User: What surface does this 94-residue minibinder cover? Its target is an RNA-binding protein from Candidatus Magasanikbacteria, possibly just one domain.

Target: MPLSFLGDTLKNRIAAQTPLKKQLQASRIVECAKELLLEMFGKEQERNIAALFLKNRTLTISCANSAVAQEVRLRQQEIVNGVNAKIGKNEVDRIRYLL

Starting binder: DDDLEKAKRVLIEIIETTREALKSLIKALRETDDPEIRKEIRELIPIAIKVFSRAISRLADLIARARDDPDVKSDRIDRAIERLKDIIKALRRQ

The two are predicted to dock like this:
């Protein structure tokens, strides 16, 4: 049998693991968001702002104080556009912040 | 408060889903002798561990930062960390 057939069988098992596929994709997006937030807010704010997860096309961002949360709220579209640009696809629709 | 608890629940779901996927990958590794397929599984496992570890770290950071009450959710975090240790231990036996 060709080795590609055996590789396809393994890929089918992994594809049947739909939650893992979604988490790998979401994790990559969250890492892109982390990079974007560092570029936008600077290293000195790194402890004050963190991308947590992507669910239902909503990126949740943890904010250490109300000043950071207000900046995130005011710059929501910039964050969405920046993350999608880093990904090369439209994967994020909106931001949710947590104080 | 409710938004914080929802965020914690999402991170816990990511941890649990990834843990189950890791167990499935380990099972697949035991079920094949094909070196090429075993190599592919071994390459996927570190990626899944990274996702798992990041979710745990984010959950721990969220709990420590948001409430000044690290004891409230430590039990769920401890269980998640314990499950990760079991998975890593099983991987090392192979």
């Amino acid at each position: 049998m060709p080795l590609s057939f055996l590789g396809d069988t393994l890929k089918n098992r992994i594809a049947a693991q739909t939650p893992l596929k979604k988490q790998l994709q979401a994790s990559r997006i969250v890492e892109c968001a982390k990079e974007l937030l560092l570029e936008m807010f600077g290293k000195e704010q790194e402890r004050n702002i963190a991308a947590l997860f992507l669910k239902n096309r909503t990126l949740t961002i943890s904010c250490a104080n109300s000043a950071v949360a207000q900046e995130v709220r005011l710059r929501q579209q910039e964050i969405v556009n920046g993350v999608n640009a880093k990904i090369g696809k439209n994967e994020v629709d909106r931001i949710r912040y947590l104080l | 408060d409710d938004d914080l608890e929802k965020a914690k629940r999402v991170l816990i779901e990511i941890i649990e889903t990834t843990r189950e996927a890791l167990k499935s990958l380990i099972k697949a590794l035991r079920e094949t002798d094909d070196p090429e397929i075993r190599k592919e599984i071994r390459e996927l496992i570190p990626i899944a561990i990274k996702v798992f570890s990041r979710a745990i770290s984010r959950l721990a950071d969220l709990i420590a930062r948001a409430r000044d009450d690290p004891d409230v959710k430590s039990d769920r975090i401890d269980r998640a960390i314990e499950r990760l240790k079991d998975i890593i231990k099983a991987l090392r036996r192979q």

Reply: Two binder helices lie across a helical stretch of the target, including Leu20, Gln23, Leu24 and Glu31, and the neighboring strands bearing Leu52, Phe53 and Ser62. All structures and binding effects here are a model's predictions, plausible estimates rather than measurements.

User: The first round gives the binder glutamate in place of Lys6, threonine in place of Val10 and arginine in place of Ala64. Only Val10 has steady contacts, with the target's Phe53 and Lys55. What happens?

Reply: Predicted affinity is essentially unchanged, so the starting design remains the current lead. Glu6 pairs with the target's Arg96, Thr10 keeps only Phe53, and Arg64 finds no partner. A salt bridge to the target's Arg13 disappears, so gains and losses may cancel.

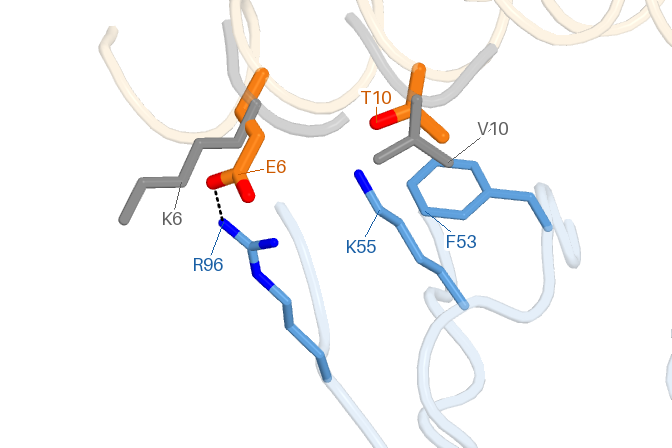
Threonine in place of Val10 and glutamate in place of Lys6, with old side chains gray, new ones orange and the target's Phe53, Lys55 and Arg96 blue. Here and below, any dashes link polar atoms that lie close in one sampled model; some don't hold up in repeat predictions, and the text doesn't count them.

User: What about isoleucine in place of Asp3, aspartate in place of Glu13, leucine in place of Ile37 and tyrosine in place of Ile47? In order, the originals graze the target's Leu98, pair with Lys55, and contact Leu10 and Leu24.

Reply: The predicted loss is large, with no reliable binding pose. Tyrosine may be too bulky beside Leu24, though any of the edits could contribute.

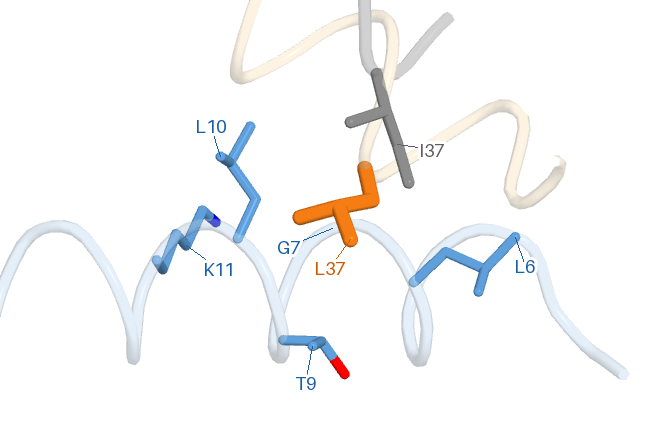
Leucine in place of Ile37, overlaid near the target's Leu6, Leu10 and Lys11.

User: Next come glutamine in place of Glu13, arginine in place of Leu25 and asparagine in place of Asp34. Glu13 pairs with the target's Lys55, Leu25 brushes its Leu20, and Asp34 has no steady partner.

Reply: The predicted effect is strongly negative, and the model cannot place the binder confidently. Removing a charge pair while bringing a charge near the greasy Leu20 could explain it.

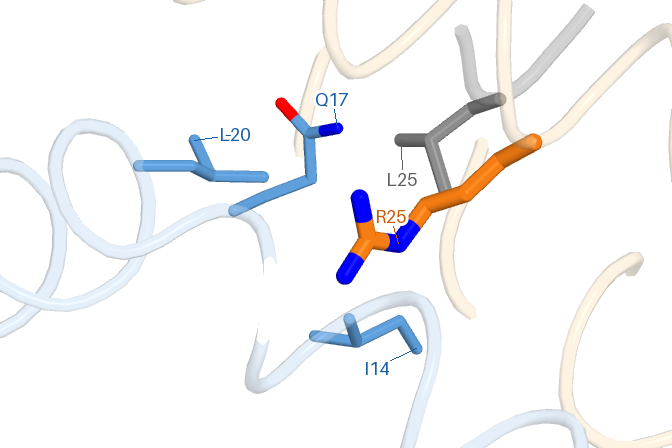
Arginine in place of Leu25, overlaid near the target's Ile14, Gln17 and Leu20.

User: And glutamate in place of Ile41, isoleucine in place of Val51, glutamate in place of Arg58 and methionine in place of Leu62? Ile41 has no steady contact. Val51 meets the target's Leu24, Arg58 its Glu31 and Leu52, and Leu62 also Leu52.

Reply: Predicted affinity falls sharply, leaving no trustworthy pose. Glu58 would face the target's Glu31, plausibly turning attraction into repulsion.

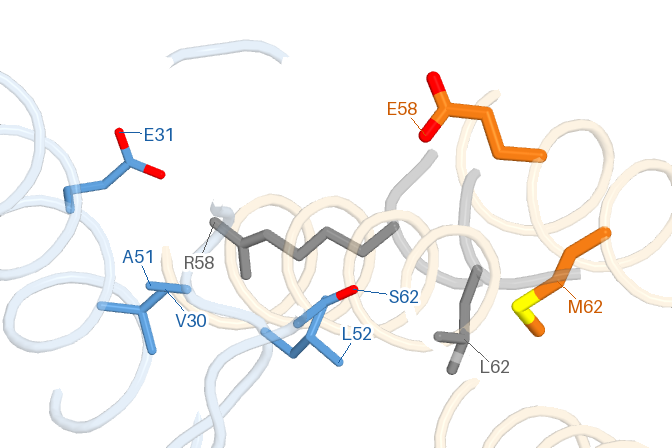
Glutamate in place of Arg58 and methionine in place of Leu62, overlaid near the target's Glu31 and Leu52.

User: Take glutamine in place of Ile14, serine in place of Thr17, threonine in place of Ala21 and valine in place of Arg65. Ile14 touches the target's Gln23, Thr17 barely does, and Ala21 meets Leu20. Arg65 hydrogen-bonds to the target's Ser62 and Arg47 backbone and contacts Ala64.

Reply: This brings a large predicted gain and becomes the current lead. The pose shifts: Ser17 and Thr21 hydrogen-bond to the target's Gln23, Thr21 retains Leu20, and Gln14 just grazes Phe53. Val65 nestles against the target's Asn48, Ile49, Ser62, Cys63 and Ala64, while the binder's Asp3 gains a salt bridge to Arg96. Small hydroxyl groups probably suit Gln23's amide, and compact valine may seat the helix better, but the credit cannot be divided.

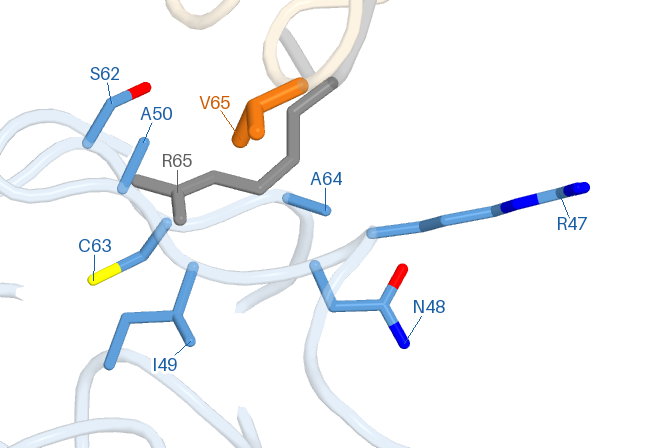
Valine in place of Arg65, overlaid near the target's Asn48, Ile49 and Ser62 to Ala64.

User: Now the binder has isoleucine in place of Val10, alanine in place of Leu25, glutamine in place of Ala48 and glycine in place of Ala66. Val10 rests on the target's Phe53 and Ala48 on Leu20, while Leu25 and Ala66 skim Leu20 and Ser62.

Reply: The set is computed to be highly unfavorable, with no dependable pose. Glutamine may crowd Leu20, and glycine tends to loosen helices.

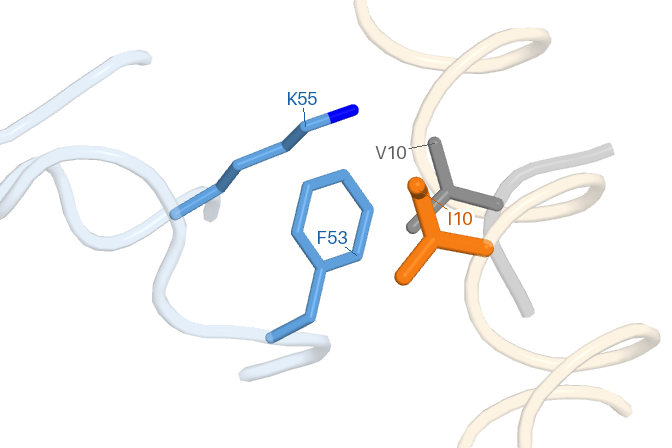
Isoleucine in place of Val10, overlaid near the target's Phe53 and Lys55.

User: How about asparagine in place of Asp3, valine in place of Ile47 and tyrosine in place of Arg58? Asp3 pairs with the target's Arg96, Ile47 touches Leu24, and Arg58 engages Ser27, Val30 and Glu31.

Reply: A large predicted loss follows, and the binder's position becomes uncertain. Neutralizing Asp3, shortening Ile47 or fitting a rigid ring at 58 could each be costly.

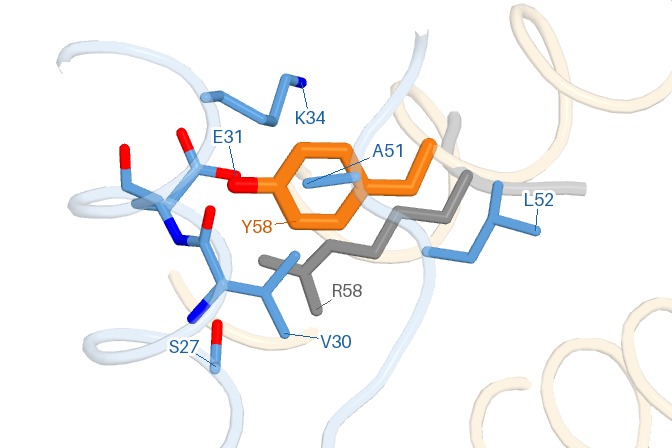
Tyrosine in place of Arg58, overlaid near the target's Ser27, Val30 and Glu31.

User: Consider isoleucine in place of Thr21, arginine in place of Lys27, leucine in place of Glu40 and arginine in place of Ala64. Only Thr21 has steady partners, the target's Leu20 and Gln23.

Reply: The predicted effect is negative. Ile21 touches the target's Pro19 and Leu20, Leu40 reaches its Lys11 and Ile14, and Arg64 bonds to the backbone of Glu46 and Arg47; Arg27 stays free. Isoleucine cannot hydrogen-bond to Gln23, and Ser17's backbone bond there also goes, which may outweigh the additions.

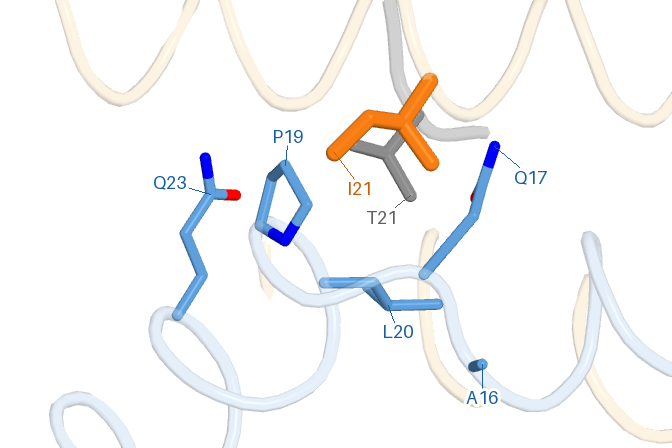
Isoleucine in place of Thr21, beside the target's Pro19, Leu20 and Gln23.

User: What of isoleucine in place of Leu25, alanine in place of Val51 and proline in place of Asp61? Leu25 grazes the target's Leu20, Val51 lies against Gln23, Leu24 and Ser27, and Asp61 pairs with Lys34.

Reply: Predicted affinity drops steeply, and no convincing pose emerges. Proline probably disrupts the helix as well as removing a salt bridge, and alanine may leave a gap.

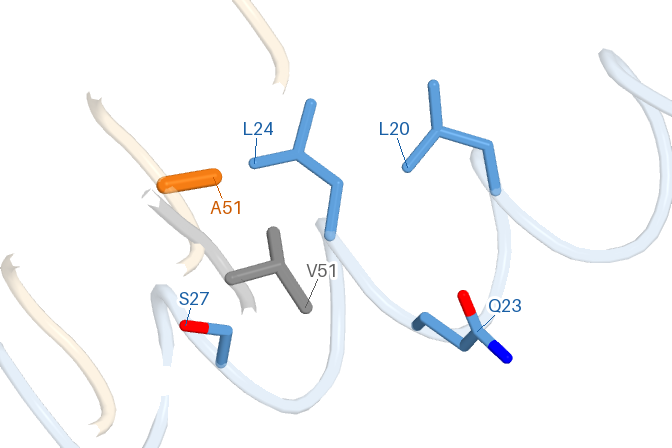
Alanine in place of Val51, overlaid near the target's Gln23, Leu24 and Ser27.

User: This round has isoleucine in place of Val10, valine in place of Arg58, valine in place of Leu62 and serine in place of Arg67. The originals contact, respectively, the target's Phe53; Ser27, Val30 and Glu31; Leu52; and Asn48.

Reply: Together they are computed to be very unfavorable, without a credible pose. Valine offers no side-chain hydrogen bonds at 58 and may fall short of Leu52 at 62.

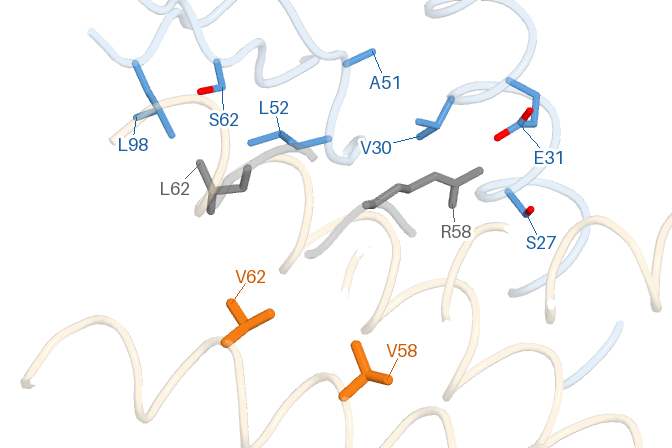
Valine in place of both Arg58 and Leu62, overlaid near the target's Ser27, Glu31 and Leu52.

User: And isoleucine in place of Ser17, isoleucine in place of Leu25, alanine in place of Val65 and glutamate in place of Arg67? Ser17 bonds to the target's Gln23 and Arg67 to Asn48, Leu25 skims Leu20, and Val65 covers the patch around Ile49 and Cys63.

Reply: The predicted loss is large, and the model settles on no firm pose. Losing the hydroxyl at 17 and bulk at 65 could weaken two separate anchors.

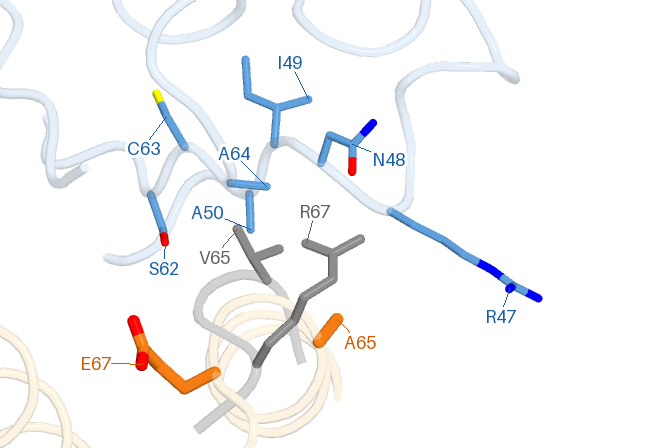
Alanine in place of Val65 and glutamate in place of Arg67, overlaid near the target's Arg47, Asn48 and Ile49.

User: Next are asparagine in place of Arg58, arginine in place of Ala64 and glutamine in place of Ala66. Arg58 engages the target's Ser27, Val30 and Glu31, Ala64 has no steady partner, and Ala66 brushes Ser62.

Reply: Predicted affinity rises, making this the current lead. Asn58 hydrogen-bonds to the target's Lys34 and Leu52 backbone, Arg64 to the backbone of Glu46 and Arg47, and Gln66 to Ser62 and the Cys63 backbone. These bonds apparently more than replace the Glu31 salt bridge. Arg64 also appeared in a neutral round and a losing one, so it guarantees nothing alone.

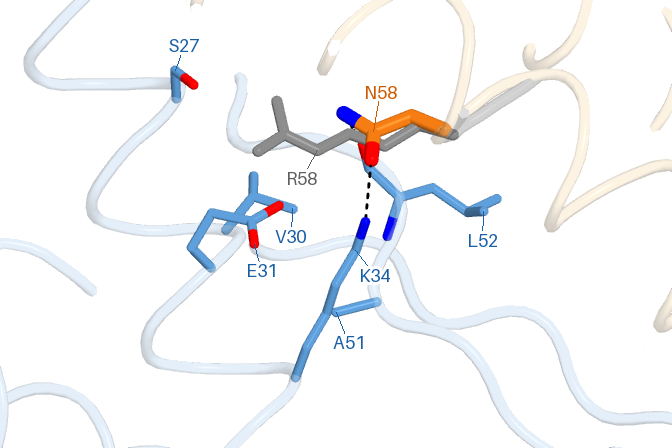
Asparagine in place of Arg58, beside the target's Glu31, Lys34 and Leu52.

User: What about alanine in place of Leu11, leucine in place of Glu40 and glycine in place of Ala48? Leu11 contacts the target's Leu52 and Phe53, Glu40 now pairs with Arg13, and Ala48 touches Leu20.

Reply: The predicted effect is heavily negative, with no reliable placement. Trimming two nonpolar contacts and removing a salt bridge likely leaves too little grip.

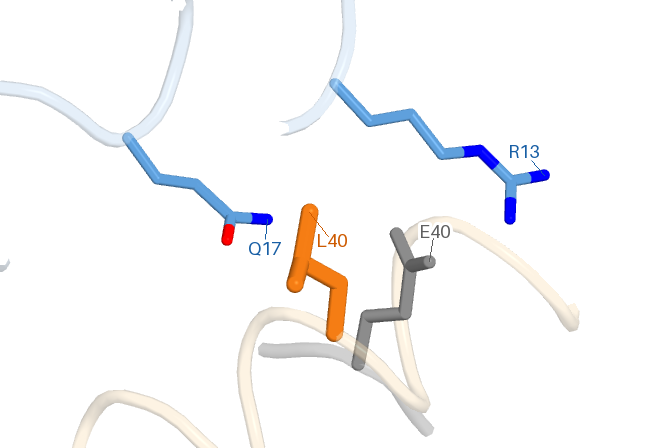
Leucine in place of Glu40, overlaid near the target's Arg13 and Gln17.

User: Suppose the binder has aspartate in place of Ser24, aspartate in place of Pro46 and valine in place of Ile56. None of the originals steadily touches the target.

Reply: There is a predicted loss. Asp24 barely reaches the target's Arg13, and the other two remain out of contact. Elsewhere, some contacts form, but Ser17 and Thr18 lose links to the target's Gln23, and Thr21 to Leu20. The edited residues' own contacts do not explain this.

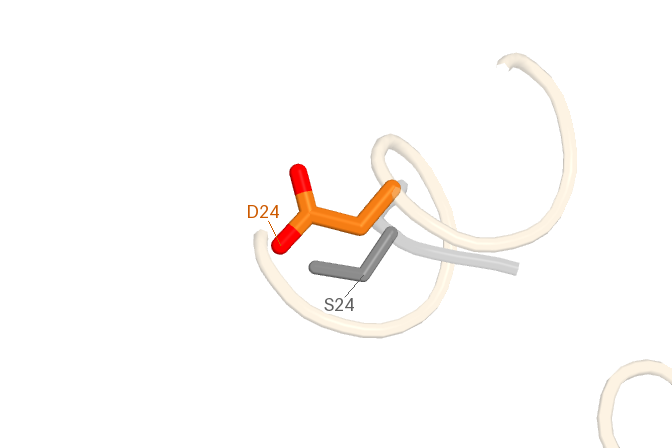
Aspartate in place of Ser24, in an overlay with no target residue close enough to draw.

User: Then come asparagine in place of Thr18, methionine in place of Ile47, histidine in place of Val51 and phenylalanine in place of Val65. Thr18 touches the target's Gln23; Ile47, Leu20 and Leu24; Val51, Gln23, Leu24 and Ser27; and Val65, the Ile49 and Cys63 patch.

Reply: Predicted affinity falls a long way. Phe65 additionally reaches the target's Arg47 and Ala50, but Asn18 barely meets Gln23, Met47 loses Leu20, and His51 loses Leu24. The binder's Asp61 also parts from Lys34, and Gln66 loses its bond to Ser62. The rings may prop the surfaces apart.

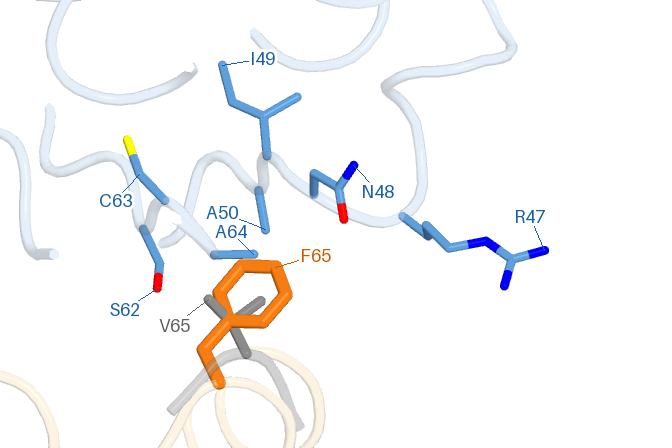
Phenylalanine in place of Val65, overlaid near the target's Arg47 to Ala50 and Ser62 to Ala64.

User: And tryptophan in place of Val10, tryptophan in place of Ile47 and leucine in place of Gln66? Val10 meets the target's Phe53, Ile47 its Leu20 and Leu24, and Gln66 bonds to Ser62 and Cys63.

Reply: These edits are computed to be strongly unfavorable, with no believable pose. Tryptophan is probably oversized at these sites, and leucine cannot keep glutamine's side-chain bonds.

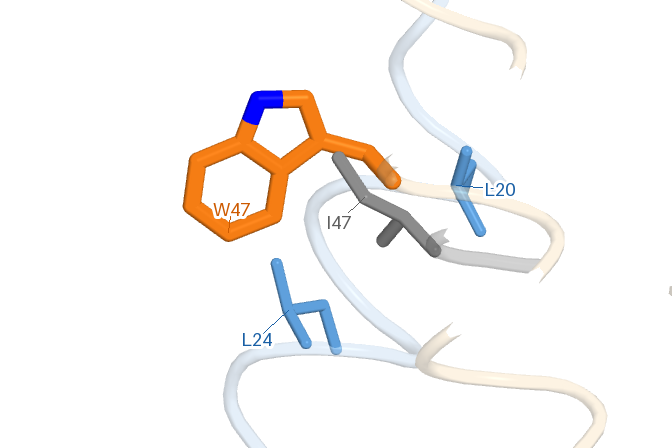
Tryptophan in place of Ile47, overlaid near the target's Leu20 and Leu24.

User: Which design is best overall?

Reply: The current lead, carrying Gln14, Ser17, Thr21, Asn58, Arg64, Val65 and Gln66. It has a confidently modelled interface and a large predicted gain over the start, although its Arg67 sits near the target's like-charged Arg47.

Final binder: DDDLEKAKRVLIEQIESTRETLKSLIKALRETDDPEIRKEIRELIPIAIKVFSRAISNLADLIRVQRDDPDVKSDRIDRAIERLKDIIKALRRQ

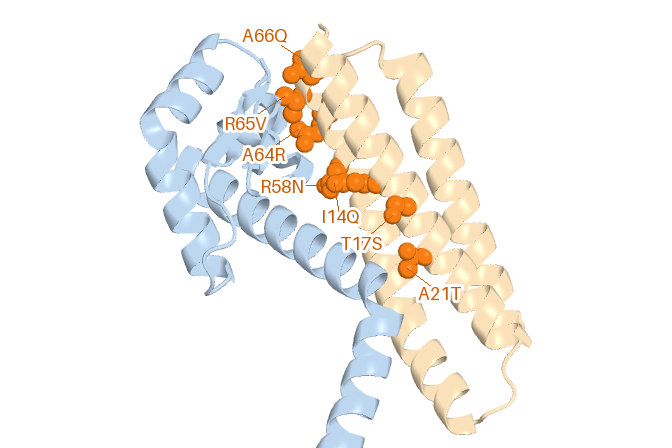
The whole final complex, with the target pale blue, the binder pale orange and side chains that differ from the start as orange spheres.

User: So what does this target want from a binder?

Reply: The predictions favor modestly sized nonpolar side chains: the binder's Leu44, Ile47, Ala48 and Val51 over the target's Leu20 and Leu24; Ala7, Val10, Leu11 and Leu62 over its Leu52 and Phe53; and Val65 against its Ile49 and Cys63 patch.

Around these, they favor small hydroxyl residues at binder positions 17 and 21 for the target's Gln23, and hydrogen-bonding side chains at 58, 64 and 66 that reach exposed target backbone. Acids at binder positions 3, 40 and 61 complement the target's Arg96, Arg13 and Lys34.

They disfavor large rings at binder positions 10, 47, 51, 58 and 65, shrinking the nonpolar anchors, removing the hydroxyls facing Gln23, an acid at 58, and proline or glycine in the contacting stretch of helix. Since every round combines edits, each preference is an inference.